The target is a transferrin-binding protein B C-lobe/N-lobe beta barrel domain-containing protein from Octadecabacter.

Target sequence: MCTKSVRVFLVCFAVAGLTACGTEEGFQQVRWNAAEESNDQIARLRDLSITTERNMPTTGSASYAGHAVMRMDRSPFTEFDNIAIVADASMTAEFSGTGTFTGSITNFEAVTSAGTDTQTLVPASGEILIGQDESLIGTGTLNNALAADYAGGFTVDGTSYTVDGVIIGQFIGNRTSDPTPAGITKGVVGGNTTLSTQYAVTDTGALTAFELTVFGETVR

Starting minibinder: MSTMDQIREVGDKLYEKYQEIESLMRSNKPVSNKLAMELFRLLKRYKELYMQLSPEEQEKVIAESKEKYGFDVFEESFKSLLSLVFGNR

In silico complex, binder last:
Amino acid sequence: MCTKSVRVFLVCFAVAGLTACGTEEGFQQVRWNAAEESNDQIARLRDLSITTERNMPTTGSASYAGHAVMRMDRSPFTEFDNIAIVADASMTAEFSGTGTFTGSITNFEAVTSAGTDTQTLVPASGEILIGQDESLIGTGTLNNALAADYAGGFTVDGTSYTVDGVIIGQFIGNRTSDPTPAGITKGVVGGNTTLSTQYAVTDTGALTAFELTVFGETVR
Amino acid sequence: MSTMDQIREVGDKLYEKYQEIESLMRSNKPVSNKLAMELFRLLKRYKELYMQLSPEEQEKVIAESKEKYGFDVFEESFKSLLSLVFGNR
């Protein structure tokens, strides 16, 4: 009855894990700990189903601590030098009224040549804010869905980028064996549109494709 | 202009934007950031107006939407927005 439908949403969310070790192991001792932590969190969240409509909070708030994973091509006119970024994400949902979803993405760590033998950690810093202008939690059959703007800037390997767009997401928390009380979500997952061309804009005005995934677990 | 008049107007704009996005998705064409943001802003405005309505008016708006468009325009448009991230690849 319900086993196959439970897994469909998590497949759609599935963000390919980040390579935790992008350099040769024998002579480089740098691990990408943020990627490892974010992959561990994804593994915990991927087993959760969407919080059912009847279990969604109708009042109050929930806070989530997690990660953001971002990907971009450093130049949209060259085919190589993919950048991957992991950052911390802190988010809050307010369920009353229209509903709001706000937060911040901070503590950027980045690699160039992501996912290759030559993957290299590079300096990164920045901040992206979530829901500062507009955000929304759905209603009815979609009361477990959210949308929020994002905007911010960051620097990777000496290049500065500005981003803006919309994050679309879902609250998650039901497991088959977990009798979660009504009004509790255990996590959240979202991202910018993968079918929509989203851009980071460099300080010279150049555009690069920009993909963002955020996720988090409720904080008690 | 009444809240009911405002939400009807927003519903029409929402339906138009929904159709544009669905057409692009069916054709496997990209949906621009601008277009996704426009749909999002319309969804937000629609819910803001919806939350000002009495429960009776809320039921009427949903019924009118189903009669006029064949579905709850807010629900189907939000599903399209979700599909941009979670579906259809």
């Amino acid at each position: 009855m319900c086993t196959k439908s439970v897994r469909v949403f998590l497949v759609c969310f599935a963000v390919a894990g980040l390579t935790a070790c992008g350099t040769e192991e024998g002579f480089q001792q740098v691990r990408w700990n943020a990627a490892e932590e974010s992959n561990d969190q994804i593994a915990r969240l991927r087993d959760l189903s969407i919080t059912t409509e009847r279990n969604m909070p109708t009042t109050g708030s929930a806070s989530y601590a997690g990660h953001a994973v971002m990907r971009m091509d450093r130049s949209p006119f060259t085919e190589f030098d993919n950048i991957a970024i992991v950052a911390d994400a802190s988010m809050t949902a307010e369920f009353s009224g229209t509903g709001t979803f706000t937060g911040s993405i901070t503590n950027f760590e980045a690699v160039t040549s992501a996912g290759t033998d030559t993957q290299t950690l590079v300096p990164a810093s920045g901040e992206i804010l979530i829901g500062q202008d507009e955000s929304l939690i759905g209603t009815g059959t979609l009361n477990n869905a959210l949308a929020a703007d994002y905007a911010g800037g960051f620097t990777v390997d000496g290049t500065s980028y500005t981003v803006d767009g919309v994050i679309i997401g879902q609250f998650i928390g039901n497991r088959t064996s977990d009798p979660t009380p009504a009004g509790i979500t255990k996590g959240v997952v979202g991202g910018n549109t993968t079918l929509s061309t989203q851009y980071a804009v460099t300080d010279t005005g150049a555009l690069t494709a920009f993909e963002l995934t955020v996720f988090g677990e409720t904080v008690r | 202009m009444s809240t009911m008049d405002q939400i009807r107007e927003v519903g029409d704009k929402l339906y138009e934007k929904y159709q544009e996005i669905e057409s692009l998705m069916r054709s496997n064409k990209p949906v621009s950031n601008k277009l996704a943001m426009e749909l999002f802003r319309l969804l937000k405005r629609y819910k803001e107006l919806y939350m000002q309505l009495s429960p009776e008016e809320q039921e009427k708006v949903i019924a009118e939407s189903k009669e006029k468009y064949g579905f709850d325009v807010f629900e189907e448009s939000f599903k399209s927005l979700l599909s941009l991230v979670f579906g259809n690849r």

All structures and binding effects here come from computation, not measurement.

The first mutant puts histidine in place of Phe40 and tryptophan in place of Tyr50, both in the binder's second helix. Phe40 lies across target strands, touching Glu134, Ser135, Ala147 to Asp149 and Val166, while Tyr50 has no steady contact. The pair is predicted to strengthen binding and becomes the template, the best design so far, on which further swaps are made. His40 keeps most of the packing and hydrogen-bonds to the target's Asp149, whereas Trp50 only grazes its Thr139. A polar ring may suit this partly acidic patch, though neither swap is tested alone.

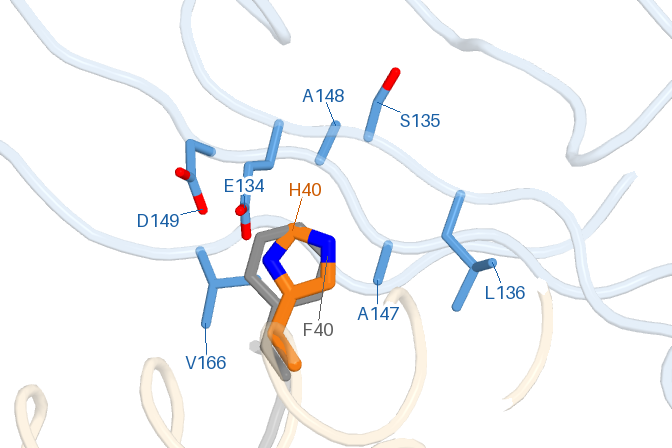
Histidine in place of Phe40 near target Glu134, Asp149 and Val166, with the old side chain gray, the new one orange and the target blue. Throughout, dashed lines are the polar contacts of just the one model drawn; a bond that most other predictions lack is treated as absent in the text.

Next comes valine in place of Ala36, which just brushes the target's Val166 and Thr193. Predicted affinity improves, and this becomes the template. Val36 packs against Val166, so the larger hydrophobic side chain probably fills space that alanine leaves open.

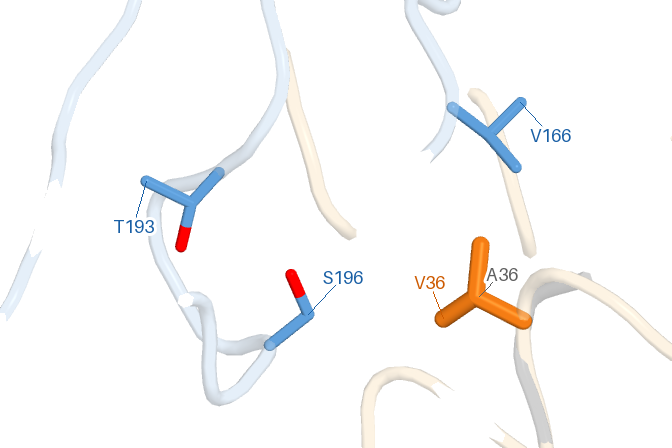
Valine in place of Ala36, with target Val166, Thr193 and Ser196.

Histidine now goes in place of Asn33, and tyrosine in place of Phe86. Asn33 hydrogen-bonds to the target's Gln198 and Asp164 backbone; Phe86, in the fourth helix, rests on its Gly169, Gln170 and Val189. Relative to the template, this mutant is expected to bind far worse. His33 still bonds to both partners, but Tyr86 has no steady contact, suggesting that the added hydroxyl unseats the ring.

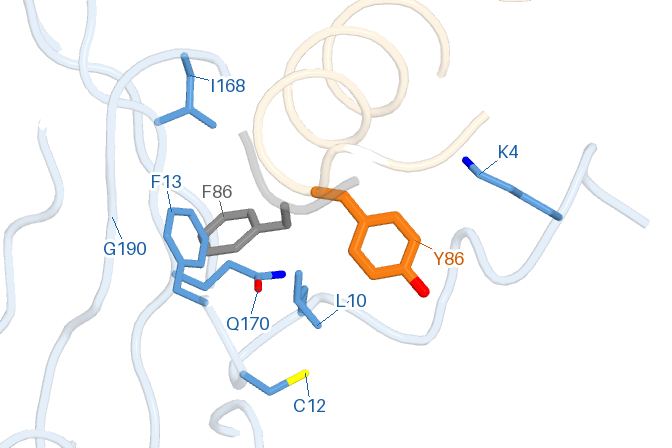
Tyrosine in place of Phe86, with target Cys12, Ile168 and Gln170.

Glutamate in place of Gln19 alters a first-helix position with no steady target contact. This form is computed to perform on a par with the template, which stays. Glu19 makes no contact either, so its charge probably matters little.

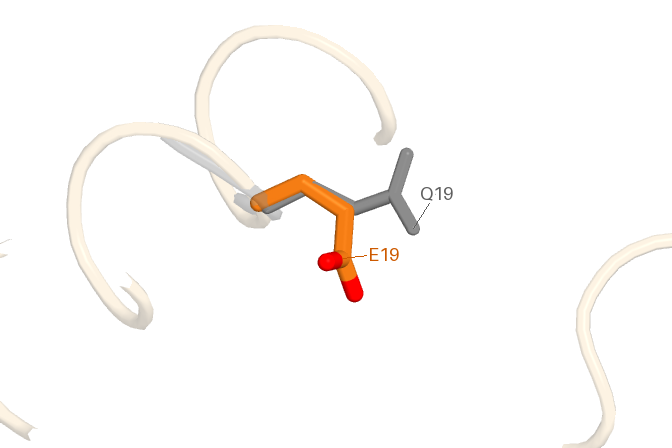
Glutamate in place of Gln19, with no target residue close enough to draw.

The next mutant has valine in place of Leu81, glutamine in place of Phe86 and asparagine in place of Gly87. Leu81 touches the target's Ile168, Phe86 sits on the patch around its Val189, and Gly87 has no steady partner. Together the swaps are predicted to weaken binding greatly. Val81 still reaches Ile168 and Asn87 stays free, but Gln86 shifts to the target's Leu10. Losing the phenyl ring's packing is again a plausible cause.

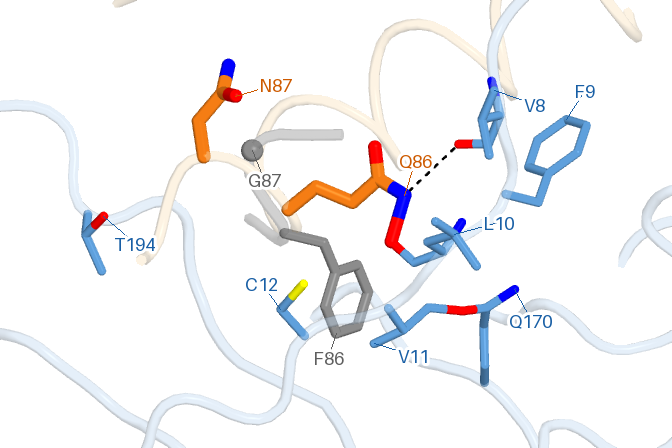
Glutamine in place of Phe86 and asparagine in place of Gly87, with target Phe9, Leu10 and Gln170.

Methionine goes in place of Lys47, a second-helix residue that hydrogen-bonds to the target backbone at Gly97, Thr98, Ile137 and Gly138. Predicted affinity falls far below the template's, and the binder has no reliable modelled position. Methionine has similar reach but lacks the charged amino group, which likely anchors lysine among the backbone carbonyls.

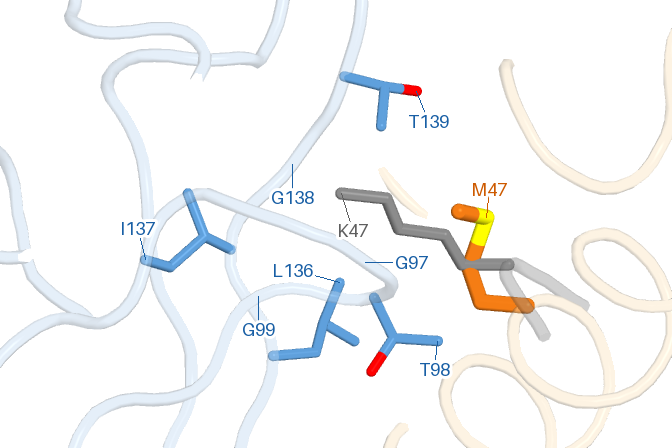
Methionine in place of Lys47, with target Gly97, Thr98, Ile137 and Gly138.

Leucine in place of His40 comes with isoleucine in place of both Leu84 and Val85. His40 packs around the target's Glu134 and Ala147, Leu84 makes backbone hydrogen bonds with its Thr194 and Leu195, and Val85 touches its Ile168, Gly191 and Asn192. Compared with the template, this mutant is expected to bind much worse. Leu40 still packs, but Ile84 barely reaches the target loop, and Ile85 takes over the bond to Thr194. Branching near the backbone at 84 may disturb this pairing, though the swaps cannot be separated here.

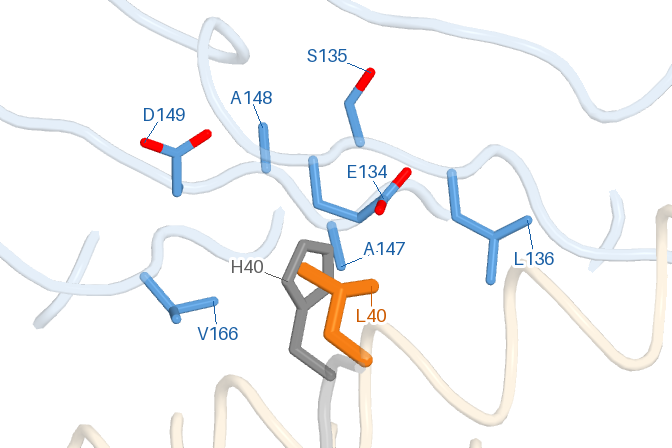
Leucine in place of His40, with target Glu134, Leu136 and Ala147.

Arginine goes in place of Lys44, and lysine in place of Glu75. Lys44 forms a salt bridge with the target's Glu134 and bonds to its Ser135 backbone; Glu75 bonds to its Thr141 and touches Leu142. This form is modelled as about level with the template, which is kept. Arg44 retains the backbone bond and Lys75 the packing, but the salt bridge and Thr141 bond disappear. Neither seems essential.

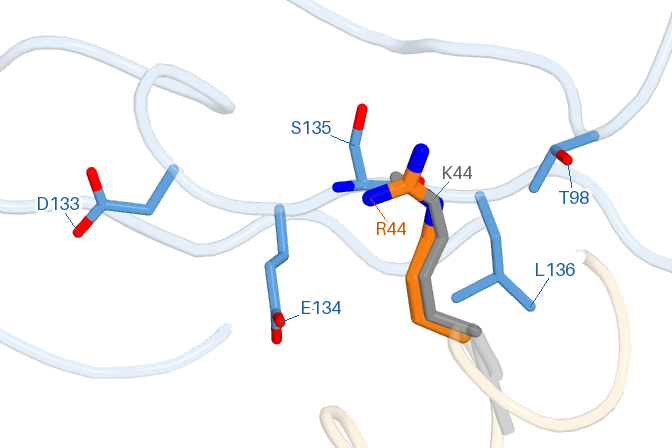
Arginine in place of Lys44, with target Thr98, Glu134 and Ser135.

Another mutant has glycine in place of Asn33, which bonds to the target's Asp164 and Gln198, and leucine in place of Glu48, which touches its Thr98. These swaps are predicted to weaken binding. Leu48 keeps the Thr98 contact, while Gly33 offers only a backbone bond to the target's Thr197. The missing asparagine side chain is the likelier cost.

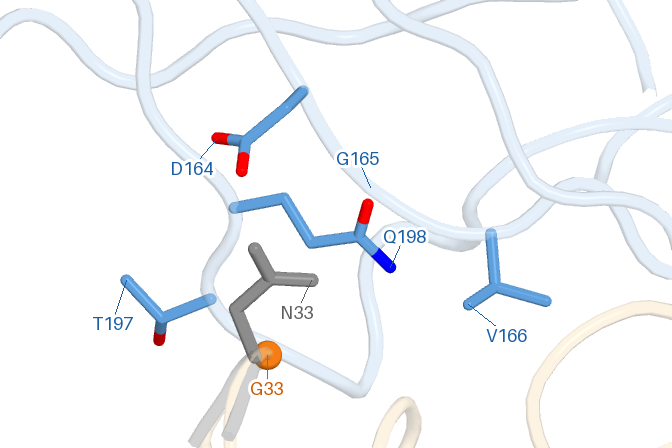
Glycine in place of Asn33, with target Asp164, Thr197 and Gln198.

Methionine in place of Lys47 returns, alongside serine in place of Asn88. Lys47 holds the target's backbone, while Asn88 has no steady contact. Computed affinity declines sharply, and no dependable binding arrangement emerges. Since methionine does this alone, the result says little about serine.

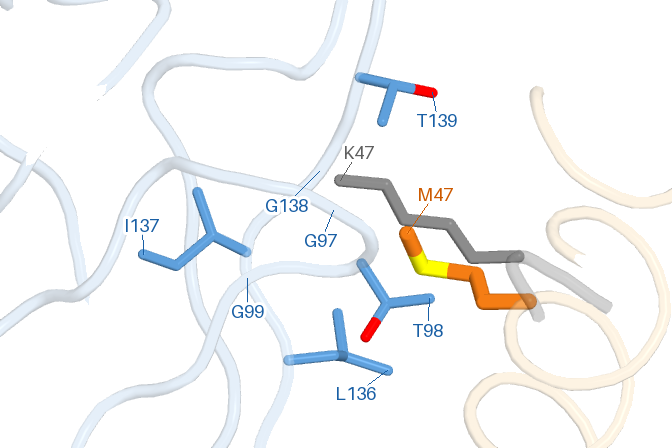
Methionine in place of Lys47, with target Thr98, Leu136 and Gly138.

Glutamate in place of Lys47 is paired with methionine in place of Leu82. Besides reversing the charge of the backbone-binding lysine, this replaces a residue packed on the target's Ala145, Ile168 and Gln170. Relative to the template, the mutant is expected to bind far worse, and it cannot be placed with confidence. A carboxylate would likely repel the carbonyl oxygens that lysine attracts, and Met82's share is unknown.

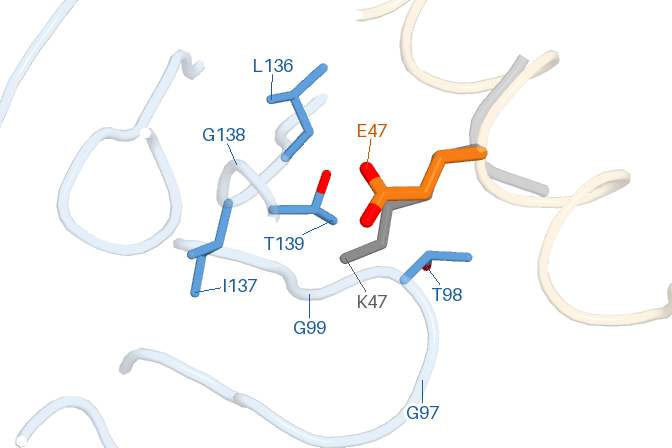
Glutamate in place of Lys47, with target Gly97, Thr98, Ile137 and Gly138.

Then come tryptophan in place of Asn33, arginine in place of Glu48 and methionine in place of Phe74. On the target, Asn33 bonds to Asp164 and Gln198, Glu48 touches Thr98, and Phe74 covers Leu136, Gly138 and Thr139. This form is predicted to perform far below the template, with no trustworthy docked structure. Tryptophan may crowd the asparagine's site, but there are no contacts to show which swap is responsible.

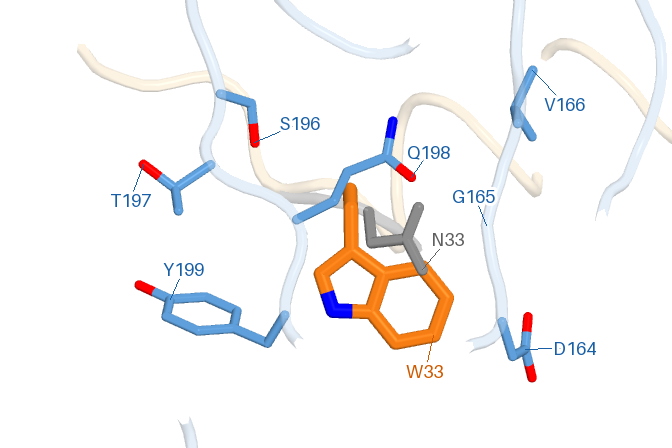
Tryptophan in place of Asn33, with target Asp164, Gly165 and Gln198.

Alanine in place of Leu84 trims a side chain that packs on the target's Leu195. The swap is computed to weaken binding. Ala84 keeps backbone bonds to the target's Thr194 and Leu195 but loses the packing, so leucine's hydrophobic reach appears to count too.

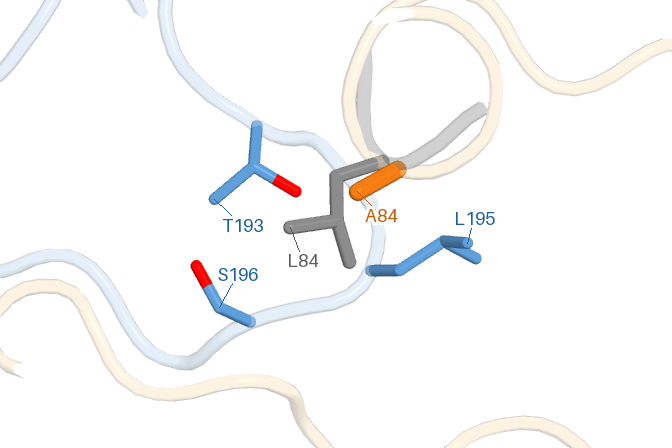
Alanine in place of Leu84, with target Thr193, Leu195 and Ser196.

The next mutant carries isoleucine in place of Thr3, histidine in place of Lys44 and valine in place of Met51. Thr3 has no steady contact, Lys44 engages the target's Glu134 and Ser135, and Met51 touches its Gly97. Predicted affinity rises, and all three swaps enter the template. Ile3 stays free and Val51 keeps the Gly97 contact. His44 trades the salt bridge for packing along the target's Glu134 to Leu136, and the binder's Leu43 now reaches Leu136 too. A snugger fit on this strand may explain the gain, though no swap is isolated.

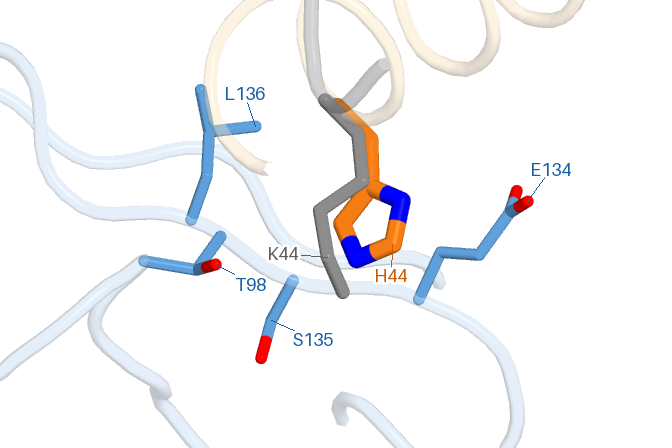
Histidine in place of Lys44, with target Glu134, Ser135 and Leu136.

Tyrosine goes in place of Phe78, which nestles among the target's Leu136, Gly138, Leu142 and Ala145 to Ala147. Relative to the new template, it is expected to bind worse. Tyr78 hydrogen-bonds to the Ala145 backbone but leaves Leu146 and Ala147, and the binder's Lys47 loses its bond to the target's Gly97. Fitting a hydroxyl into this largely nonpolar site may cost more than the new bond repays.

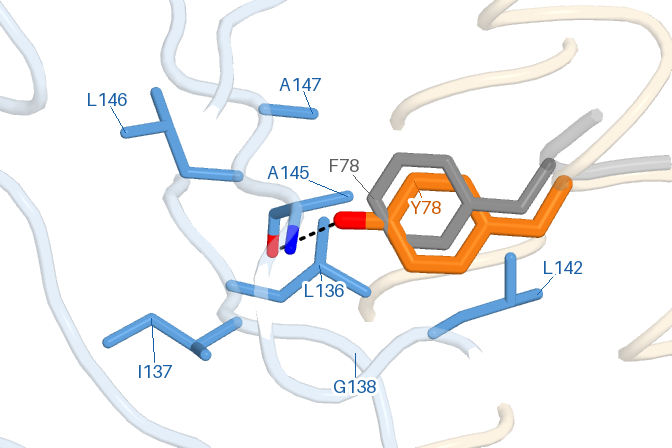
Tyrosine in place of Phe78, with target Leu136, Leu142 and Ala145.

Leucine in place of His40 now appears alone. In this template, His40 hydrogen-bonds to the target's Glu134 backbone and packs on its Ala147, Ala148 and Val166. The leucine form is modelled as performing worse. It packs on much the same surface but cannot make the bond, and the binder's His44 loses touch with the target's Ser135 and Leu136. Hydrophobic bulk alone seems insufficient here.

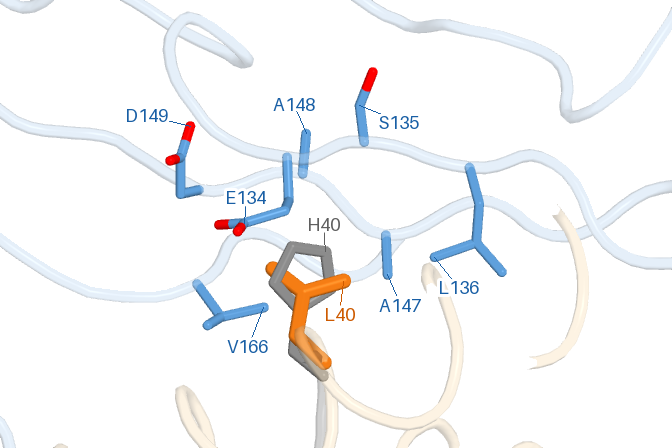
Leucine in place of His40, with target Glu134, Asp149 and Val166.

Leucine in place of Glu48, which skims the target's Thr98, is combined with isoleucine in place of Phe78, which fills the site between its Leu136 and Leu142. The pair is predicted to leave binding about unchanged, and the template stays. Leu48 packs on Thr98, while Ile78 touches only Leu142. Either the ring is dispensable or one swap offsets the other.

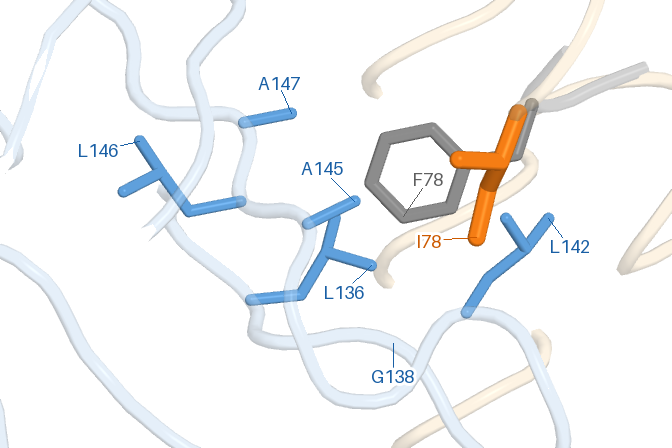
Isoleucine in place of Phe78, with target Leu136, Leu142 and Ala147.

Leucine in place of Phe78 changes the same broadly packed residue on its own. Computed affinity shows no real departure from the template, which is retained. Leu78 touches only the target's Leu142 and Ala145. The lost contacts do not explain the tie, but the site seems to tolerate a smaller nonpolar side chain better than an added hydroxyl.

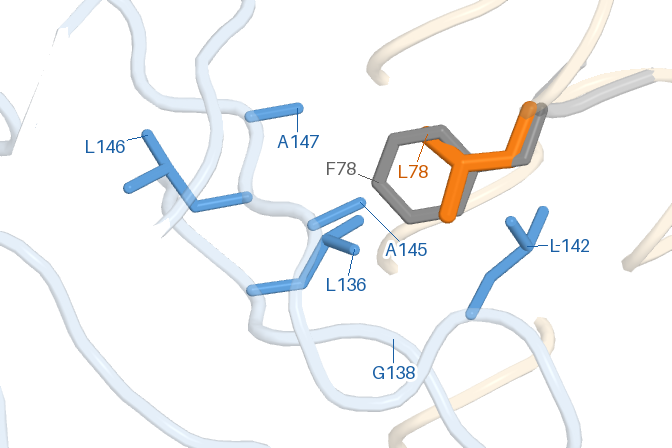
Leucine in place of Phe78, with target Leu136, Leu142 and Ala145.

The best design overall carries Ile3, Val36, His40, His44, Trp50 and Val51. It has a confidently modelled interface and is predicted to bind far better than the starting binder.

Final sequence: MSIMDQIREVGDKLYEKYQEIESLMRSNKPVSNKLVMELHRLLHRYKELWVQLSPEEQEKVIAESKEKYGFDVFEESFKSLLSLVFGNR

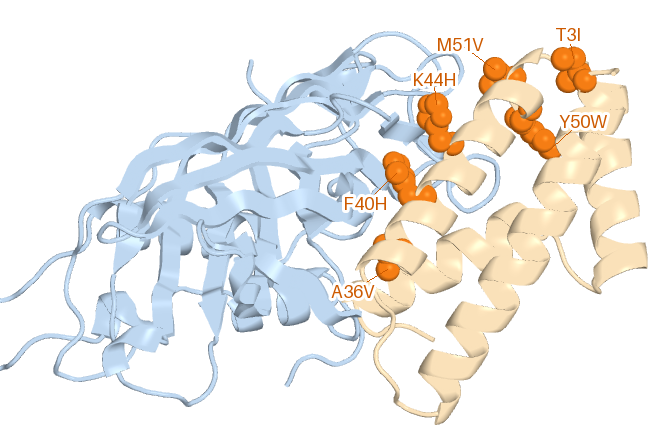
The final complex, with the target pale blue, the binder pale orange and the side chains that differ from the start as orange spheres.

Against this target, the predictions favor an interface carried by the binder's second and fourth helices. In the second, they favor lysine at 47 to bond with the target's backbone, valine at 36 against its Val166, and histidine at 40 for both packing and hydrogen bonding. Asparagine at 33 and histidine at 44 also look suitable, though that evidence comes from combined swaps.

In the fourth helix, they favor nonpolar side chains: leucine at 84 against the target's Leu195, phenylalanine or leucine at 78 and, less certainly, phenylalanine at 86. The swaps to avoid are methionine or glutamate at 47, leucine at 40, alanine at 84, tyrosine at 78, and probably tyrosine or glutamine at 86.